The target is an S24 family peptidase from Intrasporangiaceae, possibly just one domain of it: MIVPALVRVRGRSMLPTYREGDVLLVLRGLAPRPGRAHVVDLPPDAHGRPRPLAVKRVTGPDPDDPTRWWLDTDNPGEGVTSFDVGSVPRSAVRAVVLGLVRRPLG

The starting binder is a nanobody: QVQLVESGGGLVQPGRSLRLSCAASGYSIKFYSLAWYRQAPGKQRELVASITSVGSTYYADSVKGRFTISRDNGKNTVYLQMNSLKPEDTAVYYCNVGPPDYWGQGTQVTVSS

Folding the sequences together gives this model.
């Protein structure tokens, strides 16, 4: 079942595309869409602590394991990518970003 | 098979320009981040420039204002325009596709009188 939702961007990893505080419209229940931003569930950090859900760009399936997906950011050097954590399972790709709904003033 | 082939290196005098190219085959670069790294003898490989799928760029401080990374998704190629070359730019330059971390074989750039 495809379910729309609103999410708020945190951090700087998706600059310049999305800014801290942007409200995005997302769809849950769709297959990953290479080239689009997604809401993703990242693996735990180096200390085993869970990471919050994040907005990342899905670049495509892992060529060594097509059931898994590569993640990137739009802001070079900012945030966690698949360079840091490897590919993620499809279940970690929670929603497709359709676009910006609201950008806070200032 | 995925291949990255760098070209455009050579021997040039200080102050001159070179344009490096990296052609990808067996793999579409369209949605991936691309980078140029370099390694001088006796030094660690260092990031020179990168460009994301949306066109955002990063440059090492040592090359800002002199080097420009660009991508041509239609030709499946990434470029590094290298202006105002200095002897300190002498290195083997490598093309990289971010995840899944593919590397070219490298191209030598030598800047010398």
């Amino acid at each position: 079942m495809i379910v729309p939702a609103l999410v708020r961007v945190r951090g700087r990893s998706m600059l310049p595309t999305y800014r801290e505080g942007d409200v995005l419209l997302v769809l849950r229940g769709l297959a990953p869409r290479p080239g689009r931003a997604h809401v993703v569930d990242l693996p735990p950090d180096a200390h085993g602590r869970p990471r919050p859900l994040a907005v990342k760009r899905v670049t495509g399936p892992d060529p060594d394991d097509p059931t898994r997906w590569w993640l990137d950011t739009d802001n070079p050097g900012e945030g966690v990518t698949s360079f840091d954590v490897g590919s993620v399972p499809r279940s970690a790709v929670r929603a497709v970003v359709l676009g910006l709904v609201r950008r806070p003033l200032g | 098979q995925v291949q990255l082939v760098e070209s455009g290196g050579g021997l040039v005098q200080p102050g001159r320009s070179l344009r490096l190219s990296c052609a990808a085959s067996g793999y579409s670069i369209k949605f991936y981040s691309l980078a140029w790294y370099r390694q001088a003898p006796g030094k660690q490989r260092e990031l020179v420039a990168s460009i994301t799928s949306v066109g955002s760029t990063y440059y090492a401080d040592s090359v800002k204002g002199r080097f420009t990374i660009s991508r041509d998704n239609g030709k499946n190629t990434v470029y590094l325009q290298m202006n105002s070359l200095k002897p300190e730019d002498t290195a083997v330059y490598y093309c990289n596709v971010g995840p899944p971390d593919y590397w070219g074989q490298g191209t030598q750039v030598t800047v010398s009188s």

The site combines strand residues of the target, including Thr59, Trp70 and Asp72, with helical Phe83 and loops carrying Pro16, Pro34, Pro63, Asp74 and Pro76. Numbering runs sequentially along each chain, without an antibody scheme. All structures and effects here come from a prediction model, so real binding may differ. Each mutant is compared with the reference, the best design so far.

The first mutant combines V54I in CDR2, where valine rests on the target's Asp74, with P99N in CDR3, where proline lies against its Trp70, Ser82 and Phe83. The pair is predicted to bind worse and is dropped. Ile54 adds the target's Pro16, but Asn99 keeps only Trp70, and a polar amide may suit that aromatic surface poorly.

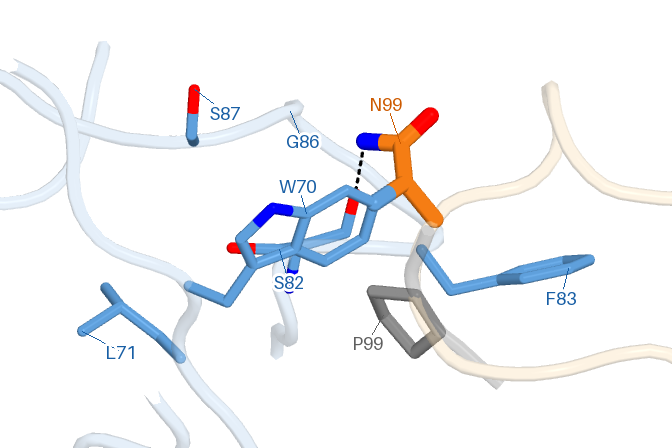
P99N near Trp70, Ser82 and Phe83, with the old side chain gray, the new one orange and target residues blue. In every panel, a dashed line is a polar contact in that particular model; the discussion ignores those that don't recur across predictions.

Y32H replaces a CDR1 tyrosine that leans on the target's Thr59, and D101N a CDR3 aspartate that grazes its Phe83. Predicted affinity rises, making this the reference. His32 hydrogen-bonds to the side chain and backbone of Thr59, and Asn101 settles against Phe83. Either the new bonds or removing a charge near an acidic site could be responsible.

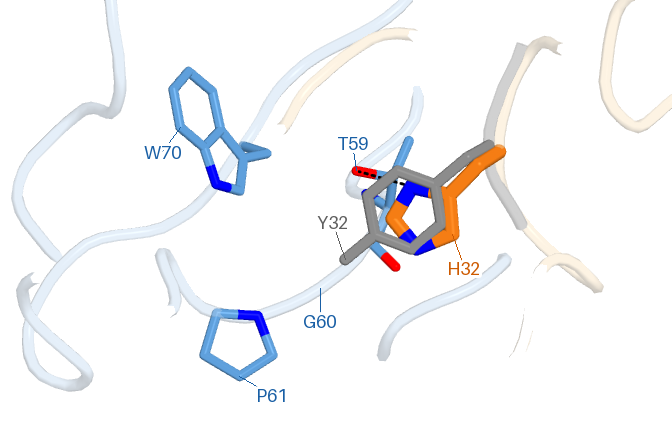
Y32H beside the target's Thr59, Pro61 and Trp70.

Next come T52I and G98D. Thr52, in CDR2, touches the target's Asp74 and Pro76 and hydrogen-bonds to the Asp74 backbone; Gly98, in CDR3, has no stable contact. The swaps are predicted to destabilize the complex severely, and the model cannot place the binder with confidence. Losing the hydroxyl and adding an acid are both plausible causes.

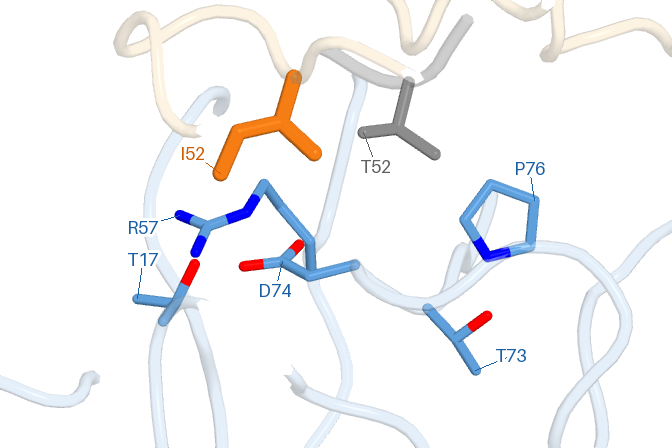
T52I near the target's Thr73, Asp74 and Pro76.

F31H alters the CDR1 ring covering the target's Pro34, Gly35 and Thr59, while S56I removes a CDR2 serine that bonds to its Asp74 backbone and touches Pro76. The predicted effect is negative. His31 keeps the same neighbors, but Ile56 meets Pro16 instead, and the binder's Thr52 also loses its bond to Asp74. CDR2 has probably lost its polar anchoring.

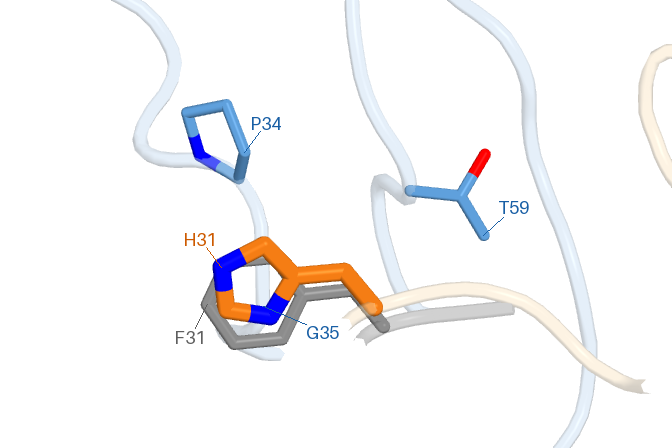
F31H against the target's Pro34, Gly35 and Thr59.

F31S shrinks that same ring, and S33A takes away the CDR1 hydroxyl that bonds to the target's Asp72. Predicted affinity falls steeply, with no reliable docked arrangement. Giving up a nonpolar surface and a hydrogen bond together may leave CDR1 too little to hold.

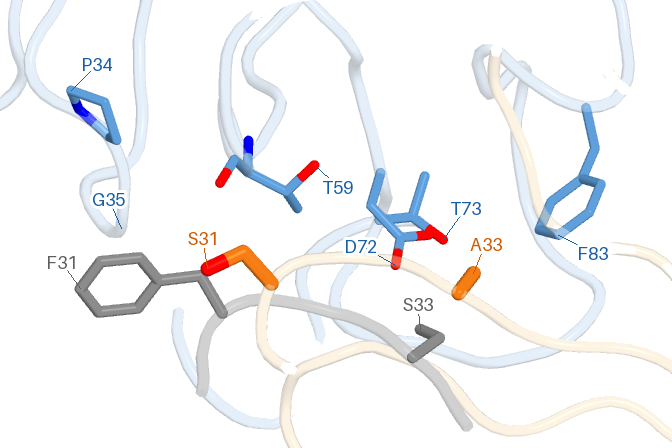
F31S and S33A with the target's Pro34, Thr59 and Asp72.

In CDR3, P100H and Y102F replace residues resting on the target's Trp70 and Pro63, respectively. Predicted binding is essentially unchanged, so the reference stays. His100 touches both, Phe102 remains on Pro63, and the binder's Asn101 leaves Phe83. Small gains and losses may cancel.

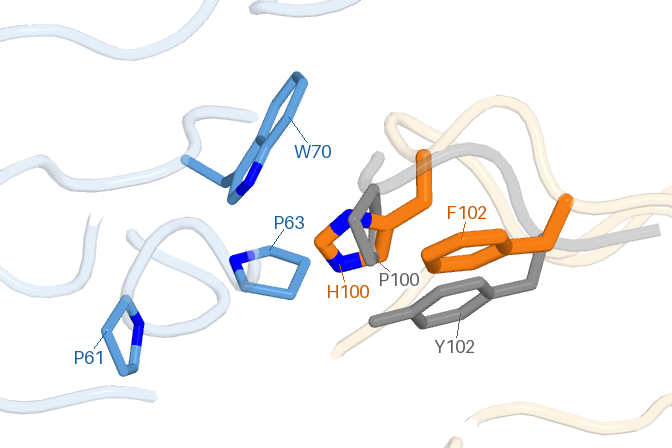
P100H and Y102F near the target's Pro63 and Trp70.

F31L revisits the ring over the target's Pro34, and T52M the threonine bonded to its Asp74 backbone. Together they are predicted to diminish binding. Both new side chains keep the old neighbors, but methionine cannot supply the hydroxyl's bond, and leucine may cover the patch less well than a flat ring.

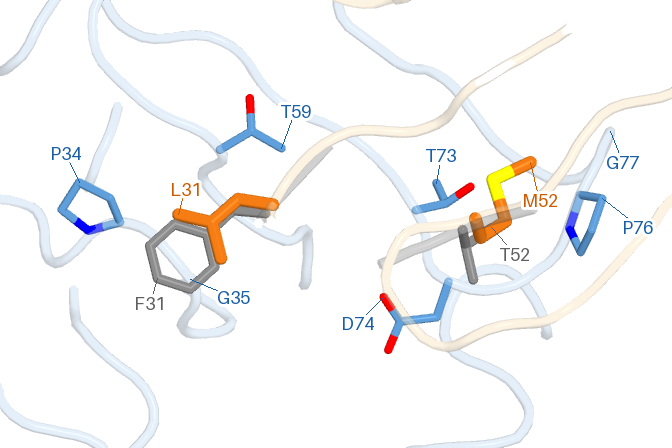
T52M and F31L with the target's Asp74, Pro76, Pro34 and Thr59.

G98F adds bulk where the binder has no steady contact, and Y102P replaces the tyrosine on the target's Pro63. This mutant is predicted to bind worse. Phe98 only brushes Thr59 and Trp70, and Pro102 loses touch with the target. The binder's His32, Pro99 and Asn101 also give up interactions, suggesting that a reshaped CDR3 disturbs its surroundings.

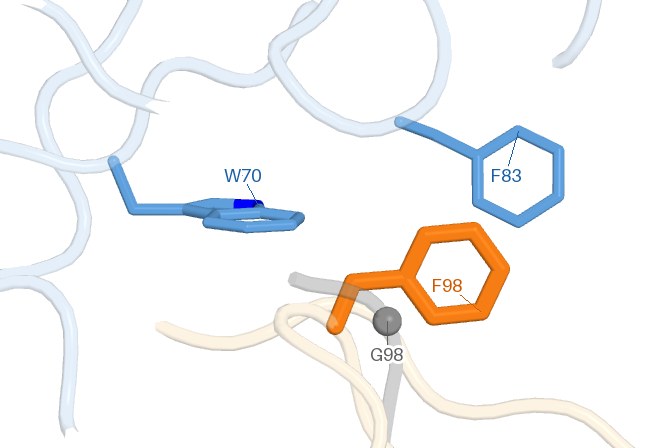
G98F near the target's Trp70 and Phe83.

S33Y enlarges the serine bonded to the target's Asp72, and P99S replaces the proline now against its Trp70, Asp72 and Ser82. The predicted effect is strongly negative. Tyr33 bonds to Asp72 only through its backbone, and Ser99 touches just Trp70. These losses apparently outweigh a new bond from the binder's Tyr102 to the target's Asp64.

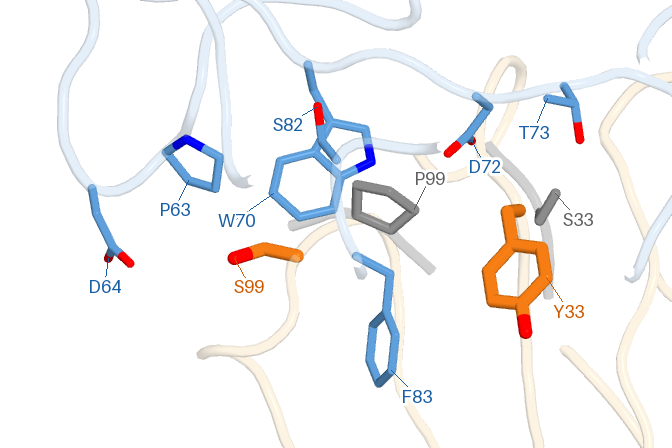
P99S and S33Y around the target's Trp70, Asp72 and Phe83.

S33D again changes the partner of the target's Asp72, while P100V replaces a proline on its Trp70. Predicted affinity drops sharply, and no trustworthy pose emerges. Repulsion between facing carboxylates is a likely reason, although the valine may contribute.

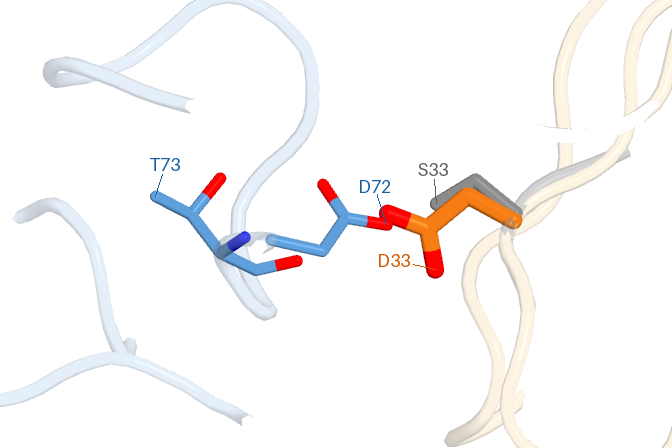
S33D overlaid on the reference pose, beside the target's Asp72 and Thr73.

Y58A trims a CDR2 tyrosine lying on the target's Pro76, and P99Y replaces the proline on its Trp70, Asp72 and Ser82. The combination is predicted to stabilize the complex and becomes the reference. Ala58 still touches Pro76, and Tyr99 spans Pro63 and Trp70. The backbone of the binder's Gly98 now bonds to Trp70, and its Pro100 takes over Phe83 from Asn101, so CDR3 may be better seated.

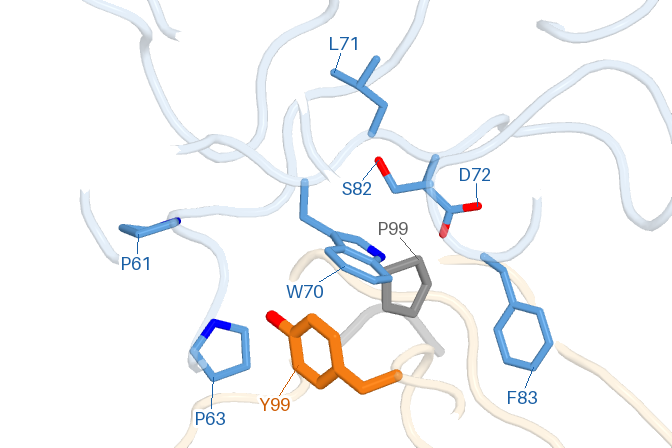
P99Y among the target's Pro63, Trp70 and Phe83.

V54I returns at the valine on the target's Asp74, this time with Y99L at the tyrosine on its Pro63 and Trp70. These swaps are predicted to boost binding, and both are carried forward. Ile54 again reaches Pro16, Leu99 keeps the tyrosine's partners, and the binder's Tyr27 replaces Tyr102 on Pro63. Added nonpolar contact may explain the gain, which also points to Asn99 as the likelier liability in the first mutant.

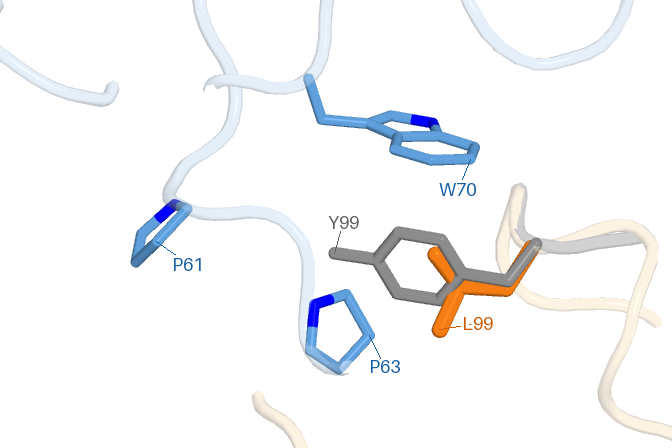
Y99L beside the target's Pro61, Pro63 and Trp70.

S33K puts a positive charge in place of the serine bonded to the target's Asp72, and Y102H replaces a tyrosine that now touches and bonds to its Asp64. Predicted affinity falls. Lys33 keeps the backbone bond to Asp72, but its side chain bonds to Thr73 instead, while His102 retains the bond with less packing. Lysine seems too long to take the serine's role, despite its complementary charge.

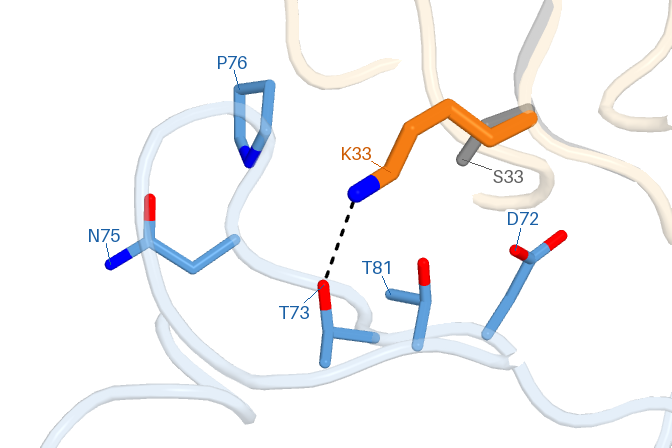
S33K near the target's Asp72, Thr73 and Asn75.

Within CDR2, I54P replaces the isoleucine on the target's Pro16 and Asp74, and T57G a threonine at the fringe of its Pro76. The mutant is predicted to bind much worse. Pro54 loses Pro16, while Gly57 remains marginal. So small a contact change hardly explains the drop; proline and glycine may upset the loop's shape.

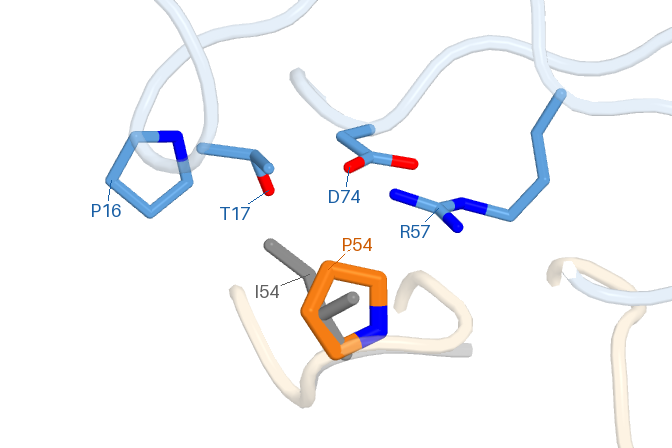
I54P near the target's Pro16 and Asp74.

Y27V shortens the CDR1 tyrosine on the target's Pro63, alongside T52I at the threonine bonded to its Asp74 backbone. The predicted effect is large and negative. Val27 makes no lasting contact, Ile52 packs without the hydrogen bond, and the binder's Ser56 and Ala58 leave Pro76. Every mutant lacking the hydroxyl at 52 has fared worse, which suggests it positions CDR2.

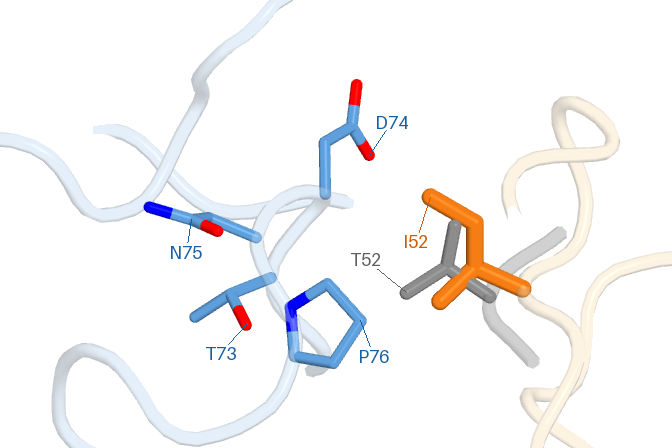
T52I beside the target's Asp74, Asn75 and Pro76.

F31H changes the ring on the target's Pro34, Gly35 and Thr59, and H32Y reverts the histidine that bonds to its Thr59 and touches Trp70. The pair is predicted to diminish binding. Both positions keep their interactions, including the hydrogen bond, so contacts leave this unexplained. Histidine at 31 may simply be too polar.

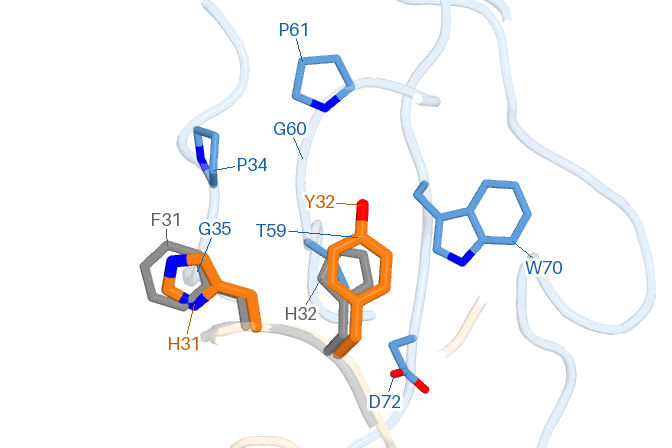
H32Y and F31H around the target's Pro34, Thr59 and Trp70.

The best design overall carries Y32H, V54I, Y58A, P99L and D101N, and is predicted to bind far better than the start, with a confidently modelled interface: QVQLVESGGGLVQPGRSLRLSCAASGYSIKFHSLAWYRQAPGKQRELVASITSIGSTAYADSVKGRFTISRDNGKNTVYLQMNSLKPEDTAVYYCNVGLPNYWGQGTQVTVSS

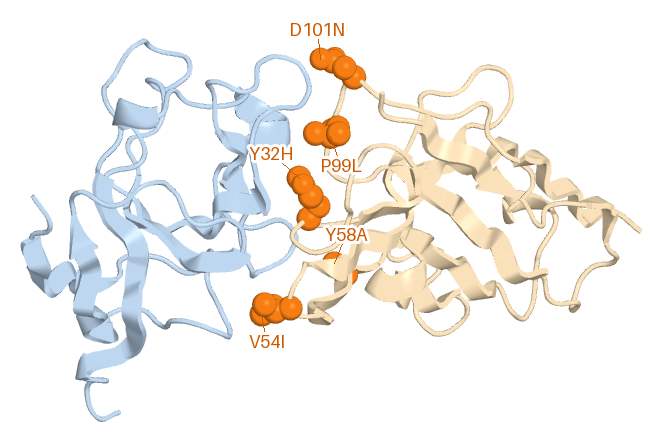
The final complex, with the target pale blue, the binder pale orange and side chains that differ from the start as orange spheres.

The predictions favor small hydrogen-bonding side chains facing this target's acidic stretch, with nonpolar packing on either side, though paired swaps make each assignment an inference. Binder positions 33 and 52 do best with short hydroxyls, serine for the target's Asp72 and threonine for its Asp74 backbone. In CDR1, the preferred arrangement is Phe31 over the target's Pro34, His32 on its Thr59 and Tyr27 on its Pro63. In CDR2, Ile54 reaches the target's Pro16, while Ser56 and Ala58 suffice against its Pro76. In CDR3, the predictions favor leucine or tyrosine at 99 against the target's Pro63 and Trp70, with Gly98 left free to bond through its backbone. They disfavor charge or bulk at 33 and 98, hydrophobic replacements at 52 and 56, small polar residues at 99, and proline or glycine introduced at 54 and 57.